Q: Which surface of the target does this binder cover? The target is an ABC transporter ATP-binding/permease protein from an unclassified Variovorax, possibly just one domain, and the binder is a 66-residue minibinder.

Target: MPTLILTMLEGRTQSVAFTLKPGRNTLGRSGRNDVVLDSLFTSREHAAIVVEAAFTTLSDLGSQNGSFVNGERVETQVLVEGDVIRLGGCELRFVSDNQQFSEVEARGPSSVPNWLSDEGREHAPTAPDVPAGPRKVSPS

Starting binder: SRIMRLRGRIRRIREVIAMYTRQYEARYAEGPGSASYFEDLRILSDSIGRLQEMLAEARRELAAAQ

Predicted complex (target, then binder):
């Protein structure tokens, strides 16, 4: 499971880890949150982090002071390993060691199957169903 | 500004799509010898699809803000 490490609380160094659960995790000053952040500059219900199988998303919940990823204000943002999140008076580091897909050996663009290739200007694959058994037996 | 935030969101989504596309390619090239081969490709494909939907939405919002 991904982890948030609280590294700073109102300018003071911290080292508190929060393990995120699958699905929605709320963050804020209120004790009702999954991650309780004890800072007056953090809204009671400040942000949510949604953990999915392959990626995790941060969304601001209309906070008074905003939500920031790597110094830039966001309304919603996909998180990657090592992102620095600021929620009012709290700074946290995102650690994605529990994401199902760590970096794997890449072969380069020439290993892309035709059905996965982007024929247009977009380089993102169309996400149809999984190619029919990616080892489609060589057609005879 | 909101336009800059939308551009930042779009940039991040594209980066993540590219990263998972590379992971898909690498797993596909390894072939079905691993126990998790089909499940990994299914999850990667589904996740890329969801990210593409998020990208399309962010692009519509950016167009509306301009």
């Amino acid at each position: 499971m991904p982890t948030l490490i609280l590294t700073m609380l109102e300018g003071r160094t911290q080292s508190v880890a929060f393990t995120l659960k699958p699905g929605r995790n709320t963050l804020g000053r209120s004790g009702r949150n999954d991650v309780v952040l004890d800072s007056l500059f953090t809204s009671r219900e400040h942000a949510a982090i949604v953990v999915e199988a392959a990626f995790t998303t941060l969304s601001d919940l209309g906070s008074q002071n905003g939500s920031f990823v790597n110094g830039e204000r966001v309304e919603t943002q996909v998180l990657v390993e090592g992102d620095v999140i600021r929620l009012g008076g709290c700074e946290l580091r995102f650690v994605s060691d529990n994401q199902q897909f760590s970096e794997v050996e890449a072969r380069g663009p020439s290993s892309v199957p035709n059905w996965l290739s982007d024929e247009g200007r977009e380089h993102a694959p169309t996400a149809p169903d999984v190619p029919a058994g990616p080892r489609k037996v060589s057609p005879s | 500004s909101r336009i800059m935030r939308l551009r930042g969101r779009i940039r991040r989504i594209r980066e993540v799509i590219a990263m998972y596309t590379r992971q898909y390619e690498a797993r596909y090239a390894e072939g079905p010898g691993s126990a998790s081969y089909f499940e990994d490709l299914r999850i990667l494909s589904d996740s890329i699809g969801r990210l593409q939907e998020m990208l399309a939405e962010a692009r519509r919002e950016l167009a509306a803000a301009q």

A: The binder's first helix runs along target residues E72 to D83, where charged side chains flank V78 and V80. Its second helix covers target loops bearing E52, F55 and F101. All structures and outcomes here are a model's predictions, plausible but never checked by experiment.

Q: Binder I17 has no stable contact, while Y28 rests on target P113. How's binding affected by I17K/Y28N?

A: Very negatively, in the prediction. No reliable bound arrangement emerges. Losing the aromatic ring or putting a charge at a hydrophobic position could be responsible. The starting binder remains the parent sequence, the one that new swaps build on.

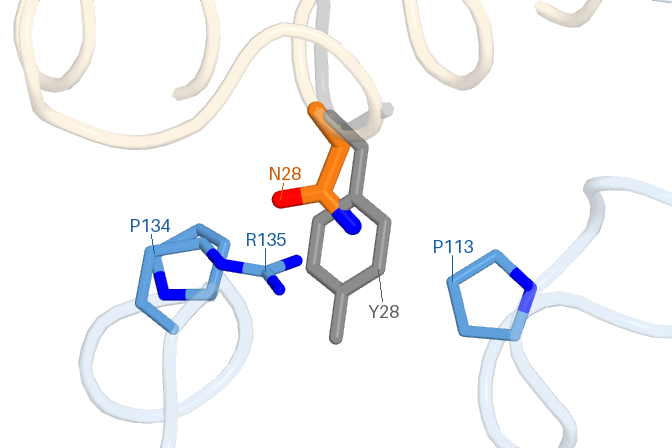
Y28N overlaid on the parent's pose, with the old side chain gray, the new one orange, and target P113, P134 and R135 blue. Throughout, dashed lines are the polar contacts of just the one model drawn; the text goes by what most predictions agree on, which may be fewer bonds.

Q: Binder R9 forms a salt bridge with target E75 and touches T76, while binder L41 grazes target V130. Does R9Q/L41R strengthen binding?

A: Yes, it strengthens predicted binding, and this design becomes the parent sequence. Q9 keeps target T76 without the salt bridge, and R41 has no lasting contact. The binder shifts, and its R27 gains a hydrogen bond to the backbone of target Q100. That may help, though neither swap can be credited alone.

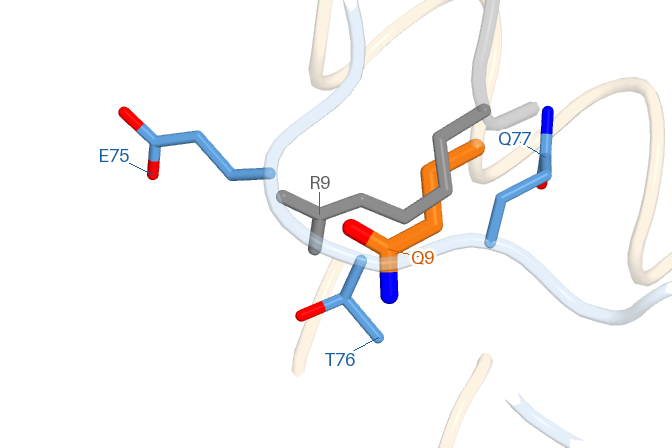
R9Q beside target E75, T76 and Q77.

Q: Binder R12 lies against target Q77, V78 and V80, hydrogen-bonds to the V78 backbone and pairs with D83. Binder R27 has that new hydrogen bond. Is binding preserved, improved, or reduced following R12K/R27I?

A: Greatly reduced, the model predicts, and it cannot place the binder reliably. Isoleucine's side chain cannot hydrogen-bond, and lysine offers fewer bonding directions than arginine, so either could contribute.

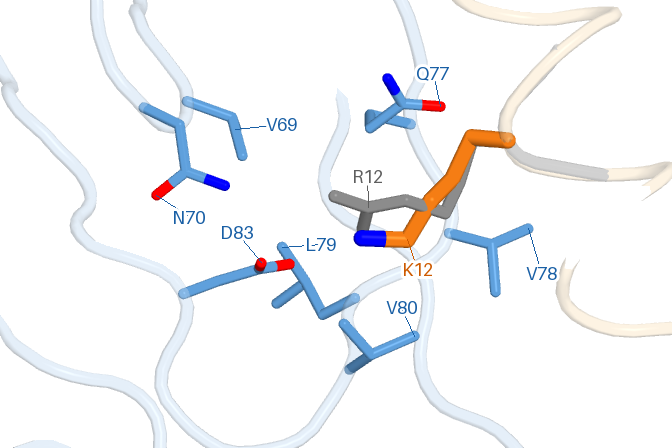
R12K overlaid on the parent's pose, near target Q77, V78, V80 and D83.

Q: Binder R5 lies along target R73, V74 and E75, pairing with E75 despite the like charge of R73. Binder I43 touches target F101. How's binding affected by R5Q/I43V?

A: Negatively, as modelled. The pose moves, Q5 retains only target R73, and V43 still reaches target F101. The lost salt bridge is a plausible cause, though the smaller valine may matter too.

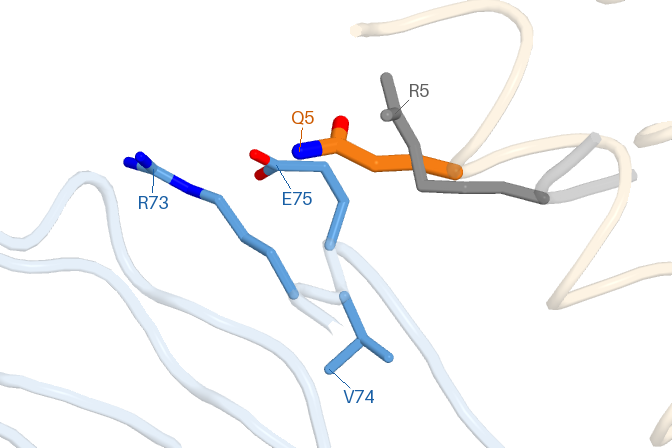
R5Q beside target R73, V74 and E75.

Q: Binder R5 has those same contacts in the parent sequence, and A18 just brushes target L116. Does R5K/A18I strengthen binding?

A: No, predicted binding stays about the same, and neither swap is kept. K5 reproduces arginine's contacts, salt bridge included, suggesting that either positive side chain serves. I18 reaches target V112 and L116 without evident benefit.

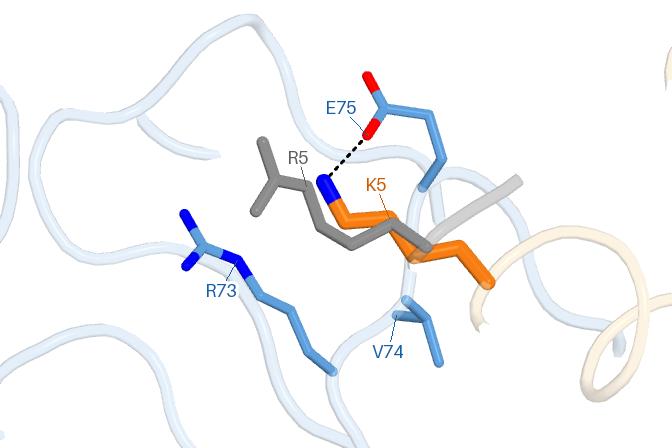
R5K beside target R73, V74 and E75.

Q: Binder R12 spans target Q77, V78, V80 and D83, whereas binder R22 has no regular partner. Is binding preserved, improved, or reduced following R12K/R22L?

A: Sharply reduced, by prediction. Yet K12 keeps arginine's contacts in a shifted pose, L22 stays clear, and binder R27 gains target F101, so the contacts don't explain the drop. Both designs with R12K fare badly, which hints that arginine's shape matters beyond its charge.

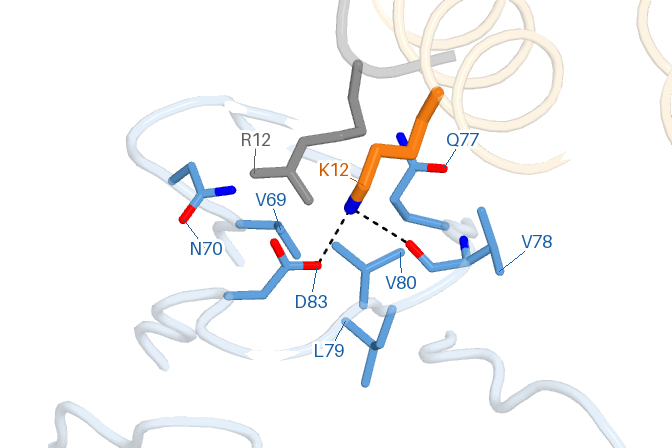
R12K among target Q77, V78, V80 and D83.

Q: Binder Q23 touches target F101 and E103 and hydrogen-bonds to the F101 backbone. A35, in a binder loop, has no consistent contact. How's binding affected by Q23L/A35P?

A: It isn't, really, in the model, so the parent sequence stands. L23 settles against target F101 and A106, perhaps making up for the hydrogen bond with hydrophobic contact. P35 remains off the interface.

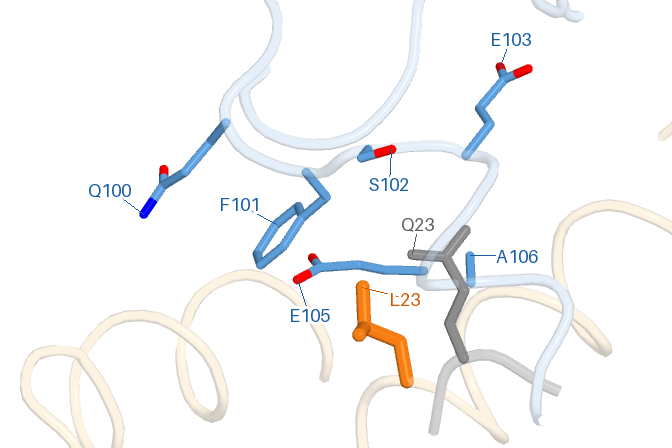
Q23L near target F101, E103 and A106.

Q: Binder A18 skims target L116, and binder R50 pairs with target E52 while leaning on F55. Does A18I/R50F strengthen binding?

A: No, computed binding gets much weaker, with no dependable pose. Since A18I is tolerated alongside R5K, suspicion falls on R50F, which removes the positive charge facing target E52.

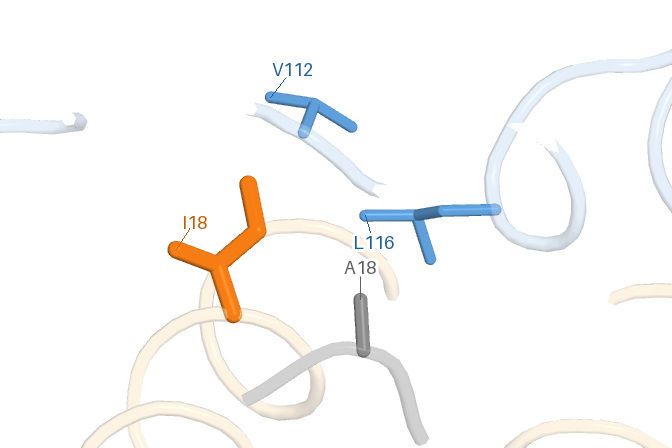
A18I beside target V112 and L116.

Q: Binder V16 sits on target V78, and binder L51 on target F55. Is binding preserved, improved, or reduced following V16A/L51I?

A: Heavily reduced, according to the model, which finds no convincing complex. Alanine shortens one hydrophobic side chain and isoleucine moves the branch of the other, so this patch may need a close fit.

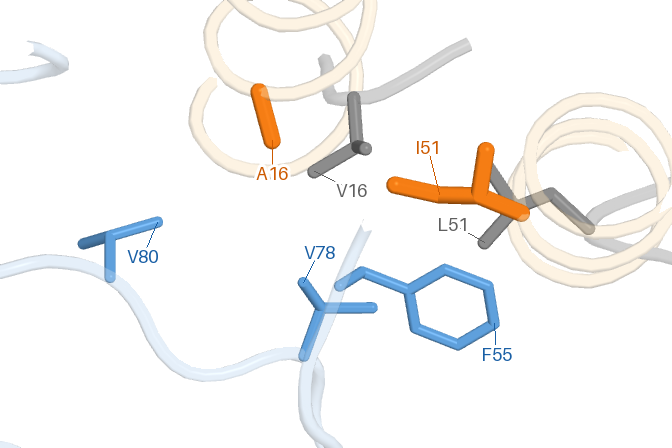
V16A and L51I near target F55, V78 and V80.

Q: With binder R5 paired to target E75 and binder V16 against target V78, how's binding affected by R5A/V16T?

A: Very negatively, as computed. A5 hardly reaches target R73, while T16 still meets target V78. Binder R27 trades its bond to target Q100 for contact with F101. Losing the charge at position 5 and placing a hydroxyl against a hydrophobic surface could both be costly.

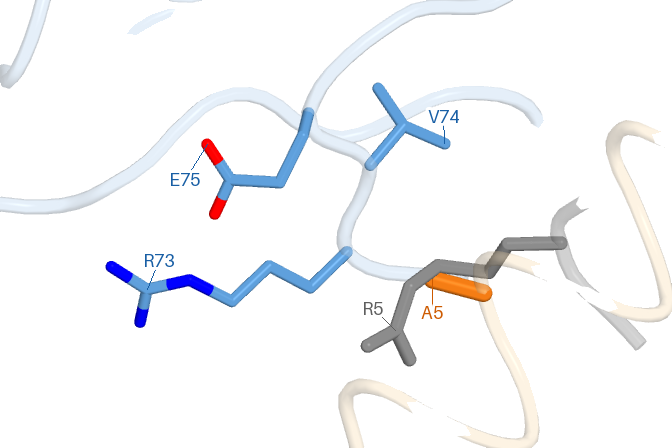
R5A beside target R73, V74 and E75.

Q: Binder Q9 touches target T76, and binder Q23 bonds to the backbone of target F101. Does Q9Y/Q23L strengthen binding?

A: Yes, binding is predicted to strengthen, making this the parent sequence. Y9 covers target T76 and Q77, and L23 meets target F101 and V104, although binder D40 slips off F101. Q23L changes little when paired with A35P, so tyrosine's broader surface may be the difference, alone or together with the leucine.

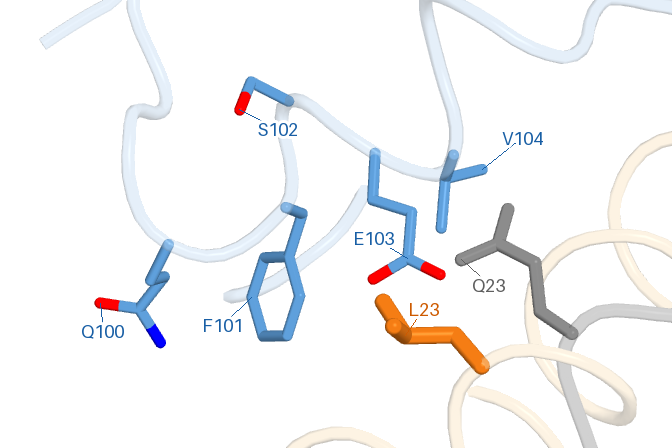
Q23L near target F101, E103 and V104.

Q: Binder M19 touches target V104 and G108. Binder Y20 touches target A54 and V104 and hydrogen-bonds to the A54 backbone. Is binding preserved, improved, or reduced following M19R/Y20L?

A: Improved, in the prediction, and both swaps join the parent sequence. R19 only grazes target A54, while L20 rests on it without the hydrogen bond. These sparser contacts don't explain the gain. It may come from the binder resettling, which brings its E25 against target V112.

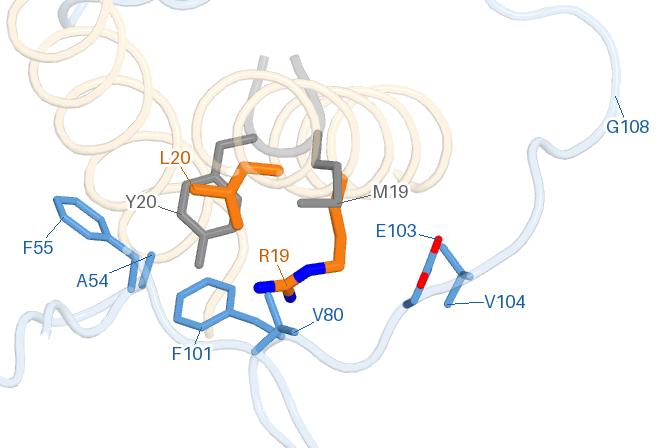
M19R and Y20L near target A54, V104 and G108.

Q: Neither E30 nor R41 of the binder engages the target steadily. How's binding affected by E30D/R41Q?

A: Hardly at all, as modelled, and the swaps are dropped. D30 and Q41 also stay off the target, which probably explains the tolerance. Binder E25 leaves target V112 at no apparent cost.

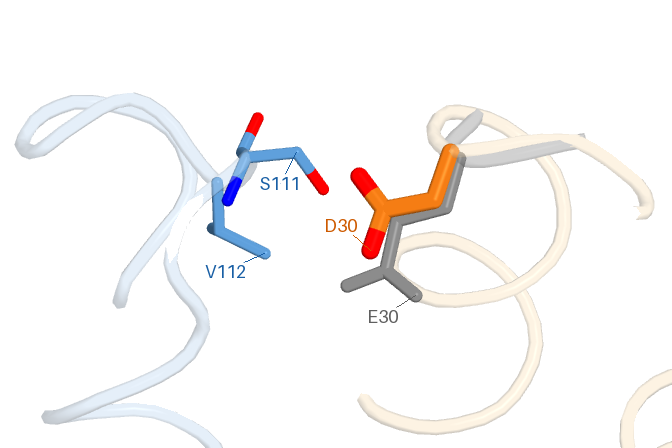
E30D near target S111 and V112, with the old binder overlaid on the new pose.

Q: In the parent sequence, E25 touches target V112 and L51 touches target F55. Does E25I/L51P strengthen binding?

A: No, binding is expected to get far weaker, and the binder's placement becomes uncertain. Proline lacks the backbone hydrogen that a helix needs and probably distorts the second helix, though E25I may contribute.

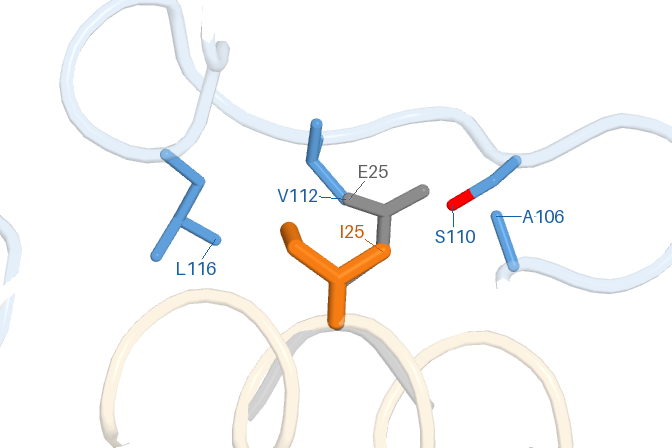
E25I overlaid on the parent's pose, near target V112 and L116.

Q: Binder V16 meets target V78, and binder R50 meets target E52 and F55. Is binding preserved, improved, or reduced following V16L/R50N?

A: Strongly reduced, by prediction, with no trustworthy pose. Leucine may crowd target V78, and the short, neutral asparagine cannot replace arginine's salt bridge.

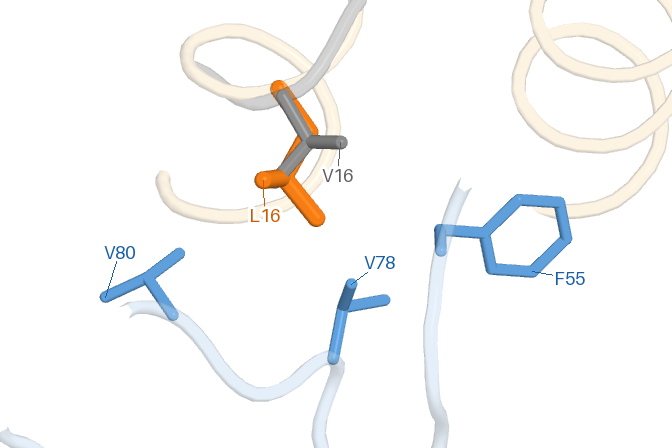
V16L overlaid on the parent's pose, near target F55, V78 and V80.

Q: Binder L20 rests on target A54, one helical turn from where binder V16 meets target V78. How's binding affected by V16L/L20H?

A: Very negatively, the model suggests, and it settles on no clear complex. Histidine may be too polar for this spot. Every design replacing V16 so far fares much worse, pointing to a snug fit for valine, although each carries a second swap.

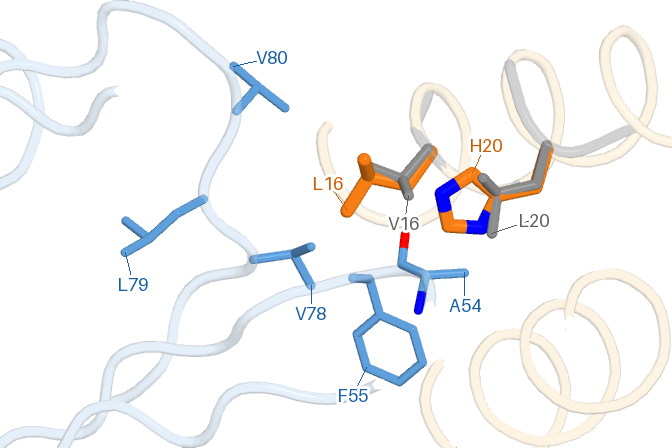
V16L and L20H overlaid on the parent's pose, near target A54, F55 and V78.

Q: Binder R14 has no persistent contact, and Q52 lightly brushes target V130. Does R14Q/Q52K strengthen binding?

A: No, predicted binding stays about the same, and the parent sequence is retained. Q14 stays clear, K52 reaches target A127, and binder E25 again loses target V112. Both swapped positions seem peripheral.

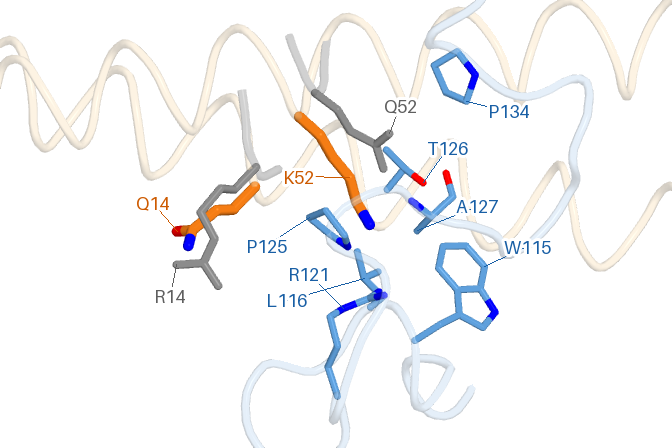
R14Q and Q52K with target residues including W115, L116 and A127.

Q: Which design comes out best overall?

A: The one carrying R9Y/M19R/Y20L/Q23L/L41R relative to the start. It is predicted to bind far better than the starting binder, with a confidently modelled interface.

Best design: SRIMRLRGYIRRIREVIARLTRLYEARYAEGPGSASYFEDRRILSDSIGRLQEMLAEARRELAAAQ

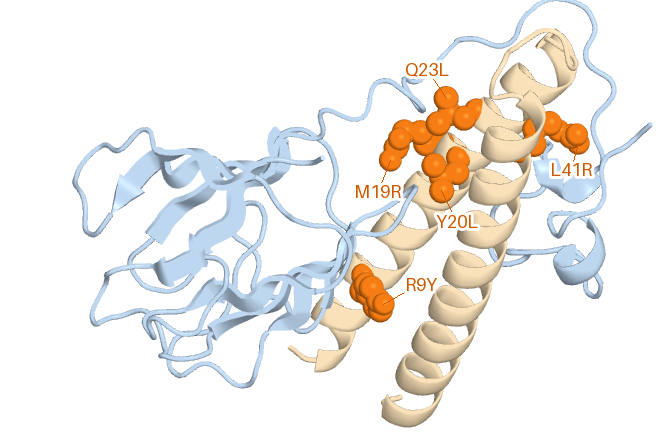
The whole final complex, with the target pale blue, the binder pale orange and side chains that differ from the start as orange spheres.

Q: What does this target want from a binder?

A: On the first helix, the predictions favor arginine at 12, reaching target D83 and the V78 backbone, and valine at 16 against target V78. They also favor tyrosine at 9 over target T76 and Q77, leucines at 20 and 23 against target A54 and F101, and arginine at 27 for the target's Q100 backbone. A long positive side chain seems preferable at 5, although its salt bridge to target E75 is absent from the best design.

On the second helix, they favor arginine at 50 opposite target E52 and leucine at 51 on target F55. Binder S47 and M54 complete that patch, while binder D40, I43 and L44 cover target F101.

Because the swaps come in pairs, these individual preferences are inferences. The predictions leave room for change at binder positions 14, 30, 35 and 52, but argue against lysine at 12, resizing V16 or making it polar, removing the charge at 5 or 50, and putting proline inside a contacting helix.